# Side-chain recognition in a minibinder against a HigA2-like protein

The target was a HigA2-like helix-turn-helix domain-containing protein from Halomonadaceae.

Target sequence: MAPDLDVRELEKRSRLMRVVTRRIALSELGNREIAQRAGIPPQRLSDLLAGKIEQFSVDELQALRDCVEEDSSTPP

Starting binder sequence: SDKELRKELREVLAEVKEKIKNYTVPYLEKLLKIGQKKLKNFLAVAKEFKADPEKYLKAKIEIVKNQVAIAKTYIGAVEARIAELKAAAQ

A model of the two together, with the target as the first chain:
């Protein structure tokens, strides 16, 4: 099996992943553009949205959280 | 839990309604297409979960379940606003 993460690490990753994926679902941008702005490959974004919690560190999830802010742009 | 999800979805609905209230119909239709594409992707992911012994399965299920629910709520709010604006224009 994959890395042997403890309960505290899993809980922290789950919360962060939940925040990031919520922002992606609410974003006015499509997923391709989100991946581009976040500086990650489209496949990496797909893995995030699939909940592959074991593949993302807390540090990476924090960076993604900060990069994928709720969109405040005003439409034409 | 389902109770926490329902509370979150009510908050999401209110947040989206406020954010989109001054958007134009053409922009709302663009957002609807984007949201529908996201929902389709989330639903495809929801079909494929590995059973335990992966200790992460519960978190995967909750994350994907929440993504689907939020996307459905978002689309519903956008559709409702489009309908309101079109009815008001008649």
């Amino acid at each position: 099996m994959a890395p042997d993460l403890d309960v505290r690490e899993l809980e922290k990753r789950s919360r962060l992943m939940r925040v990031v994926t919520r922002r992606i679902a609410l974003s006015e941008l499509g997923n391709r553009e989100i991946a581009q702005r976040a500086g990650i490959p489209p496949q990496r974004l797909s893995d995030l949205l699939a909940g592959k919690i074991e593949q993302f560190s807390v540090d990476e999830l924090q960076a993604l959280r900060d990069c994928v802010e709720e969109d405040s742009s005003t439409p034409p | 839990s389902d109770k926490e999800l329902r509370k979150e979805l009510r908050e999401v609905l209110a947040e989206v309604k406020e954010k989109i209230k001054n958007y134009t119909v053409p922009y709302l239709e663009k957002l609807l297409k984007i949201g529908q594409k996201k929902l389709k992707n989330f639903l495809a992911v929801a079909k494929e979960f590995k059973a335990d012994p992966e200790k992460y399965l519960k978190a995967k299920i909750e994350i994907v379940k929440n993504q689907v629910a939020i996307a459905k709520t978002y689309i519903g709010a956008v559709e409702a606003r489009i309908a309101e604006l079109k009815a008001a224009a008649q």

All structures and binding outcomes described here were predicted by computation, and none was measured in an experiment.

## 1. I34M and V45E

In helix 2 of the starting binder, I34 grazed target E28, L29 and G30, while V45 rested against target A50. Mutating them together was predicted to be harmful, so the start remained the working design. M34 met target L29, E45 stayed against A50, and binder V12 gained contact with target L26. Placing a charge against the methyl group of A50 may have been costly, although the methionine could also have been responsible.

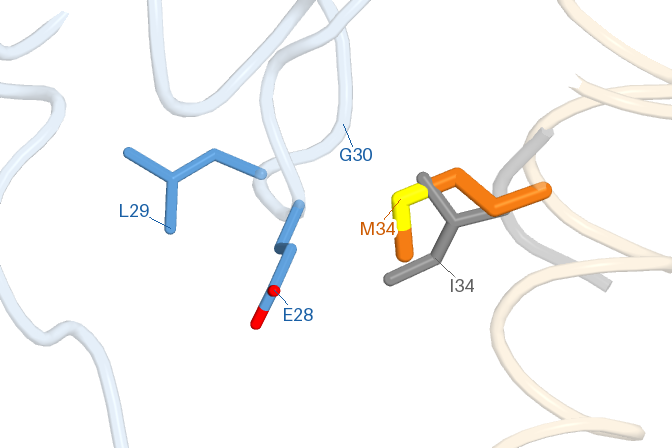
I34M beside target E28, L29 and G30, with the old side chain in gray, the new one in orange and target residues in blue. In every panel, a dashed line is a polar contact in that particular model; the text counts only contacts that most of the models share.

## 2. Y23E and I70Q

Binder Y23, in a loop, hydrogen-bonded to target E28 and touched P75. In helix 3, I70 lay against target R22, A25 and L26. The double mutation was predicted to be severely damaging and was dropped. The variant could not be placed reliably on the target, leaving no contacts to explain the loss. One possibility was that a long, polar glutamine fitted poorly where a branched isoleucine had sat.

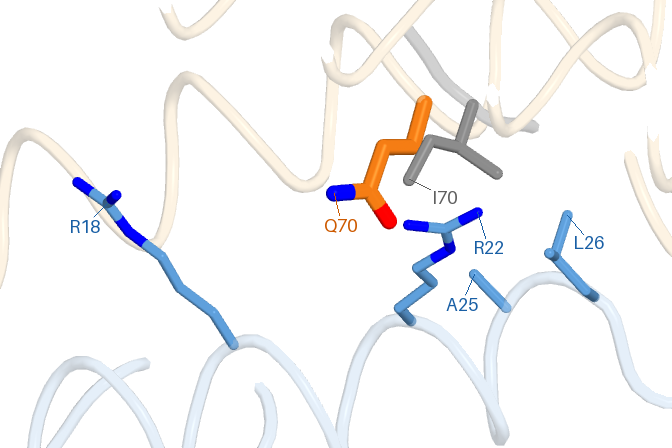
I70Q with target R18, R22, A25 and L26.

## 3. K38L

From binder helix 2, K38 donated hydrogen bonds to the target backbone at I24, S27 and L29, and leaned on G30 and N31. Leucine here was predicted to be very harmful, and the lysine stayed. No dependable bound arrangement emerged for the variant. Backbone carbonyls left exposed at the end of a helix suit a positively charged donor, and leucine probably failed because it offered this part of the target neither charge nor hydrogen bonds.

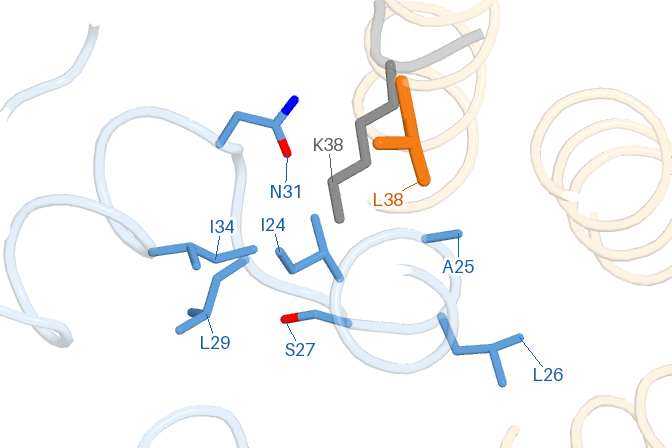
K38L, superimposed on the working design's pose, with target residues including I24, S27, L29 and N31.

## 4. A71Q

A71, in binder helix 3, had no persistent contact with the target. Its mutation to glutamine was predicted to be strongly advantageous, and this variant became the working design. Q71 reached target A25, packing against it and hydrogen-bonding to its backbone. Nearby, binder Q67 exchanged its contacts with target L49 for a hydrogen bond to T21, and binder F42 lost touch with A25. The gain plausibly came from spanning a gap that alanine was too short to fill.

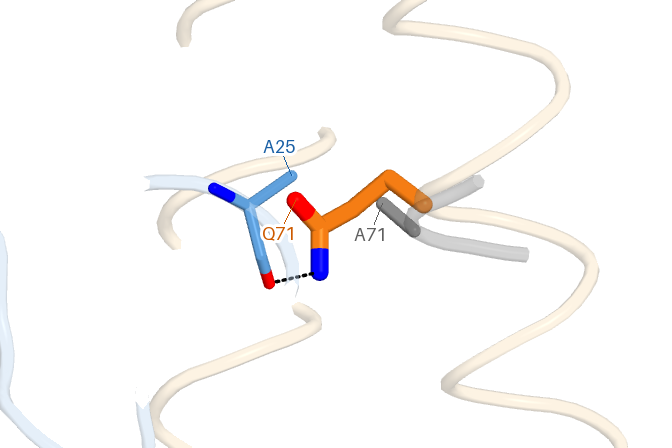
A71Q beside target A25.

## 5. F49Y and K60S

Binder F49, in helix 2, only brushed target A50, and K60, in helix 3, lay against target G51 and K52. The pair was predicted to be helpful, and both mutations were carried forward. Y49 packed against A50 and hydrogen-bonded to its backbone, while S60 did the same with G51. Binder I63 gained contact with target I53, though binder Y27 and N66 lost some packing. The new hydroxyl groups probably helped by satisfying exposed backbone, but their separate contributions were unresolved.

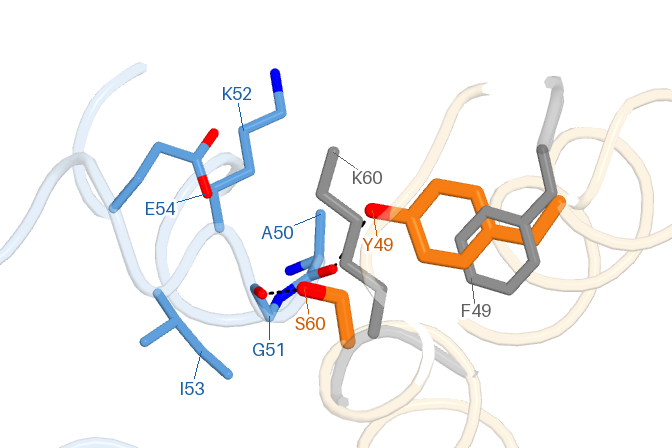
K60S and F49Y with target A50, G51, K52, I53 and E54.

## 6. V12M and L31Y

V12 in binder helix 1 made glancing contact with target R22 and L26, and L31 in helix 2 rested on target E28. Enlarging both was predicted to be damaging, so neither mutation was kept. M12 packed against R22 and L26, and Y31 added a hydrogen bond to the L26 backbone while staying on E28. These richer contacts did not explain the result, though crowding was a possible cause.

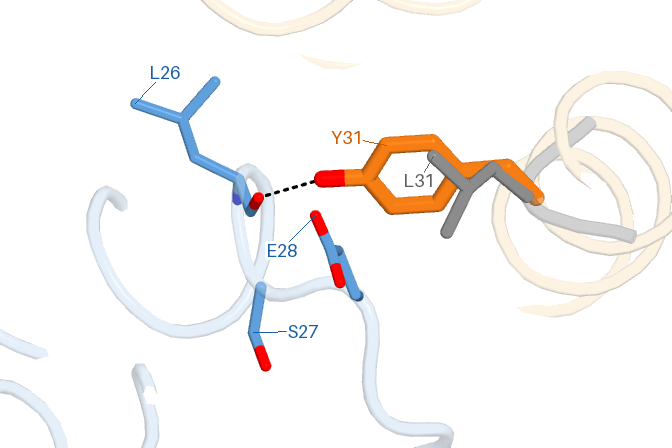
L31Y with target L26, S27 and E28.

## 7. E8V

Binder E8, in helix 1, formed a salt bridge with target R22. Valine was predicted to be tolerated but brought no advantage, and the working design kept E8. V8 scarcely reached R22, while binder Y27 regained contact with target P75. The salt bridge seemed dispensable, perhaps because binder E15 also paired with R22.

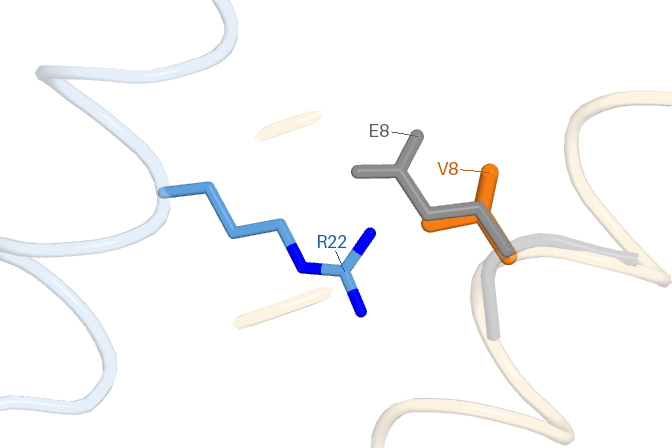
E8V beside target R22.

## 8. K38Q and Y74A

Binder K38 still engaged the target backbone at I24, S27 and L29, and Y74, in helix 3, covered target L26. This variant was predicted to be harmful and was set aside. Q38 hydrogen-bonded to target N31 in place of the backbone, A74 hardly reached L26, and binder Y49 lost its packing against target A50. Together with K38L, the result suggested that the lysine's backbone bonds mattered, although uncovering L26 may have added to the cost.

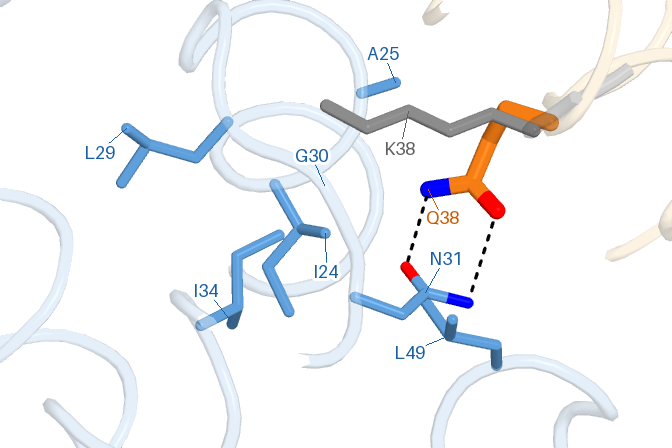
K38Q with target residues including I24, L29, G30 and N31.

## 9. F42A and Q67Y

F42 in binder helix 2 touched target T21 and L49, and Q67 in helix 3 also touched T21. The combined mutation was predicted to be advantageous and entered the working design. A42 made no lasting target contact, whereas Y67 spread across T21, I24, A25 and L49. Binder I70 gained contact with A25, and Q71 lost its hydrogen bond there. A less polar residue at 67 may have suited this largely nonpolar patch, with the smaller residue at 42 easing the fit, but neither was tested alone.

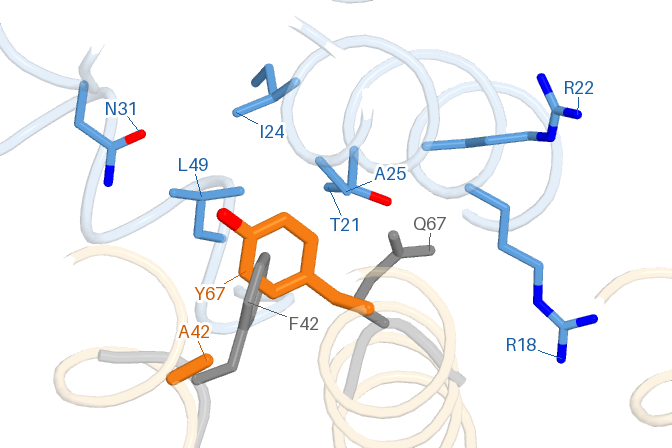
Q67Y and F42A with target residues including T21, I24, A25 and L49.

## 10. I34V and Y67F

Binder I34 skirted target E28, L29 and G30, while Y67 covered target T21, I24, A25 and L49. Trimming both side chains was predicted to be harmless, and the working design stood unchanged. V34 and F67 reproduced the earlier contacts, which suggested that neither the extra carbon of isoleucine nor the tyrosine hydroxyl contributed much.

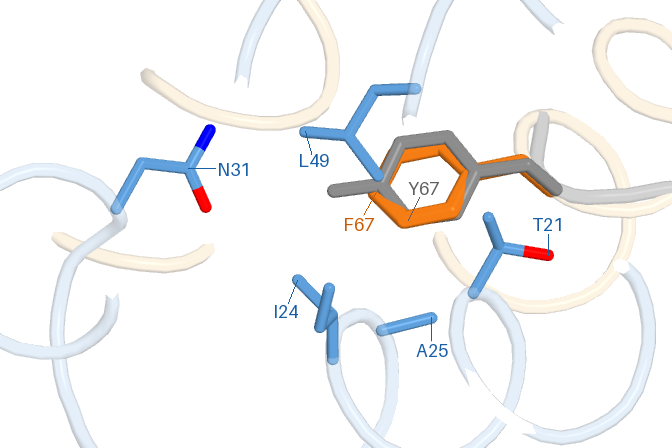
Y67F with target T21, I24, A25, N31 and L49.

## 11. K19Y and Y23D

K19, in binder helix 1, formed a salt bridge with target E28, and Y23 hydrogen-bonded to the same glutamate while touching target P75. The two mutations were predicted to be tolerated, without a gain, and were not retained. Y19 had no stable target contact, D23 put a negative charge near E28, and binder E8 picked up a salt bridge with target R18. Either the lost interactions were worth little or the new bridge compensated. Tolerance of an acid at 23 also made I70Q the likelier source of the loss in variant 2.

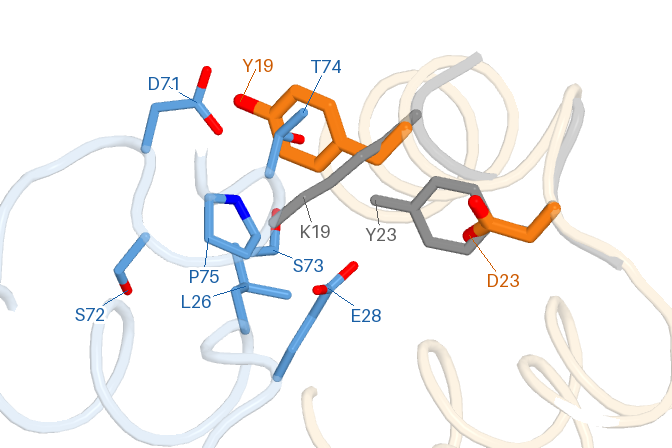
K19Y and Y23D with target L26, E28 and the stretch from D71 to P75.

## 12. E15K and Y74F

Binder E15, in helix 1, paired with target R22, and Y74 lay on target L26. Reversing the charge and removing the hydroxyl was predicted to be neutral, leaving the working design as it was. K15 sat near the like-charged R22 but formed a salt bridge with target E70, so repulsion and attraction may have cancelled. F74 kept the L26 contact, for which the ring apparently sufficed.

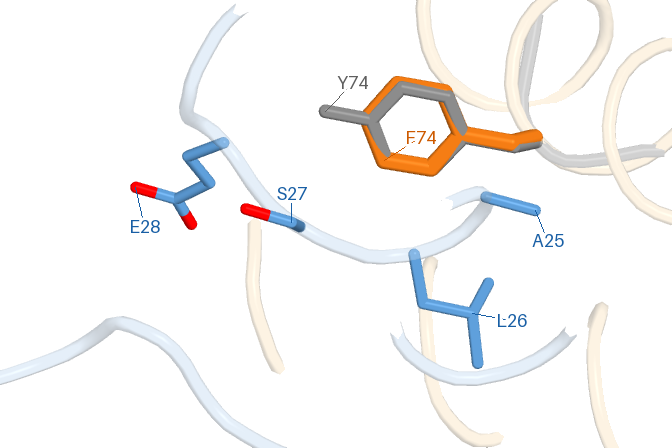
Y74F with target A25, L26, S27 and E28.

## 13. L31V and N66T

Binder L31 rested on target E28, and N66, in helix 3, only just reached target R18. The variant was predicted to be harmless but no better, and was not adopted. V31 stayed on E28, and T66 settled against R18. Binder K38 shifted its packing from target G30 and N31 to I24 while keeping its backbone bonds. Both mutated positions appeared to accept a compact, branched side chain.

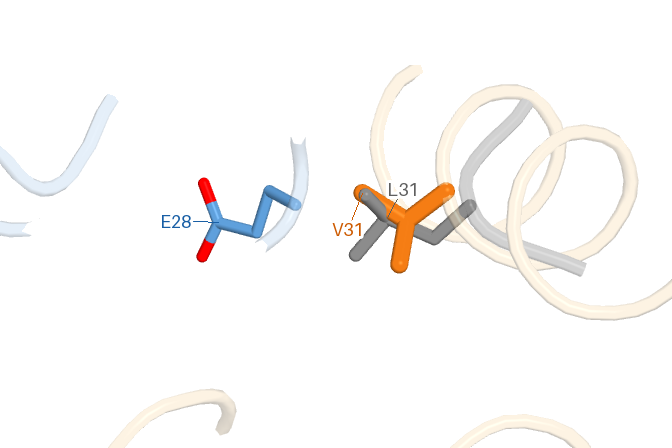
L31V beside target E28.

## 14. I70T and G76M

In binder helix 3, I70 contacted target R22, A25 and L26, whereas G76 had no regular partner on the target. These mutations were predicted to be tolerated, and the working design was left alone. T70 retained only the A25 contact, and M76 stayed out of the interface. Threonine branches close to the backbone as isoleucine does, which might explain why this variant fared better than the one carrying I70Q.

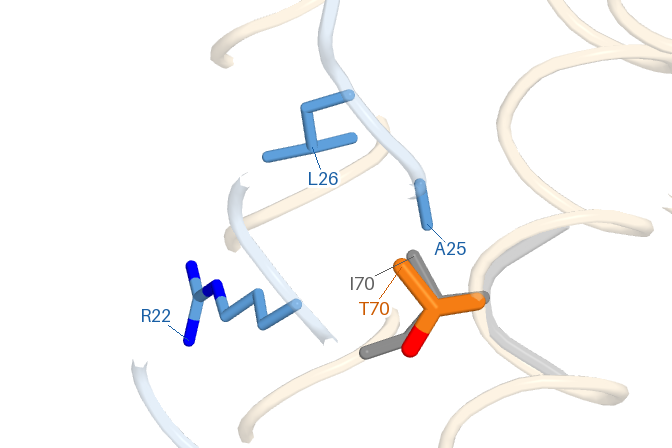
I70T with target R22, A25 and L26.

## 15. Q71L and Y74R

Binder Q71 now touched target A25 without a hydrogen bond, and Y74 lay against target L26. Replacing both was predicted to be harmless, though with no benefit to carry forward. L71 kept the A25 contact, while R74 packed along L26 and hydrogen-bonded to the target backbone at A25 and S27. Binder E8 and N66 also engaged target R18. Reach may have counted for more than polarity at 71, unless these added contacts masked a loss.

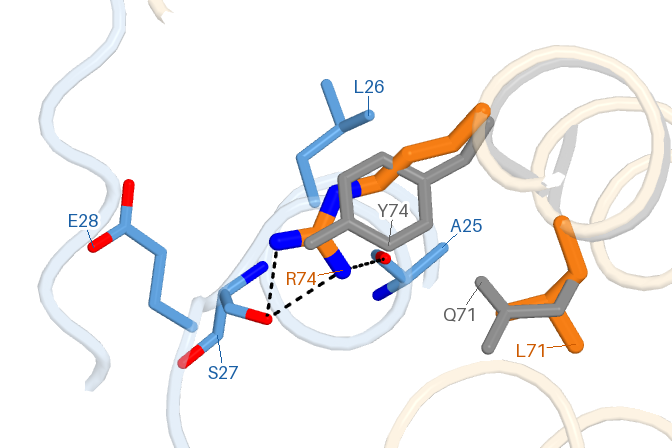
Y74R and Q71L with target A25, L26, S27 and E28.

## 16. Y27Q and Y67V

Y27, in binder helix 2, hydrogen-bonded to target E28 and lay against P75 and P76, while binder Y67 covered target T21, I24, A25 and L49. Removing both rings was predicted to be tolerated, and the working design did not change. Q27 had no consistent target contact, V67 only grazed T21 and L49, and binder K38 lost contact with target G30. The contacts did not explain why so much packing could be spared. The gain in variant 9 may therefore have owed less to the tyrosine ring than to removing Q67 or F42.

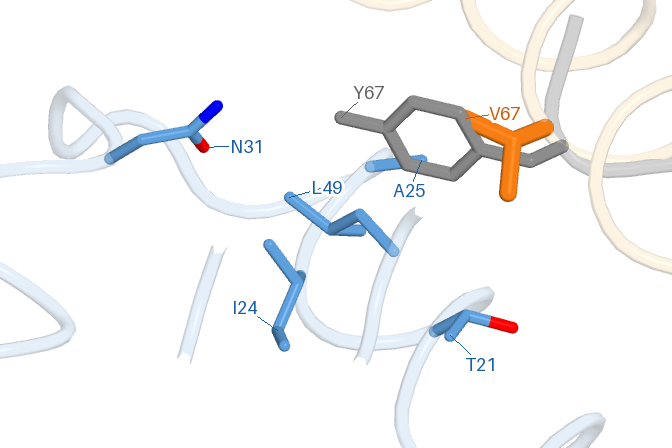
Y67V with target T21, I24, A25, N31 and L49.

## The final design and what the target wants

The best design was variant 9, which carried F42A, F49Y, K60S, Q67Y and A71Q. Together these were predicted to be strongly advantageous over the start, and the interface was modelled with confidence.

Final binder sequence: SDKELRKELREVLAEVKEKIKNYTVPYLEKLLKIGQKKLKNALAVAKEYKADPEKYLKASIEIVKNYVAIQKTYIGAVEARIAELKAAAQ

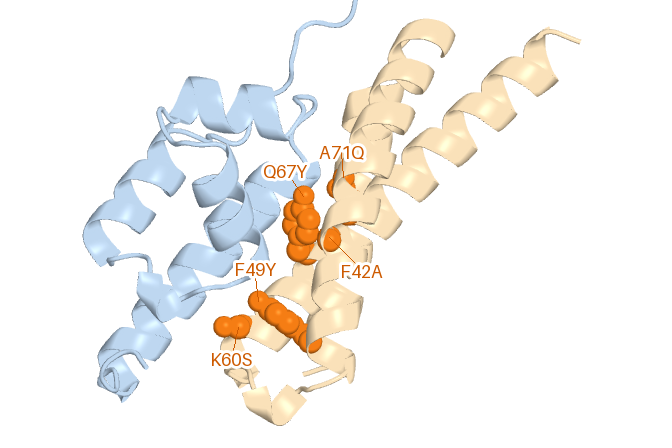
The whole final complex, with the target in pale blue, the binder in pale orange and side chains that differ from the start as orange spheres.

The predictions favored a binder that recognized the target's exposed backbone and the nonpolar surface beside it. The clearest preferences were for lysine at binder position 38, bonding to the backbone of target I24, S27 and L29, and for a side chain at 71 long enough to reach target A25, such as glutamine or leucine. Tyrosine at 49 and serine at 60 were favored as a pair, offering hydroxyls to the backbone of target A50 and G51. Alanine at 42 was favored together with tyrosine at 67, where phenylalanine or valine also served. Isoleucine or threonine suited position 70, and tyrosine, phenylalanine or arginine at 74 kept target L26 covered.

The predictions were largely indifferent to individual salt bridges from binder helix 1 and to the ring at either 23 or 27. They argued most directly against replacing K38. They also disfavored I34M with V45E, V12M with L31Y and, especially, Y23E with I70Q, although in each case the evidence applied to the pair rather than to either mutation alone.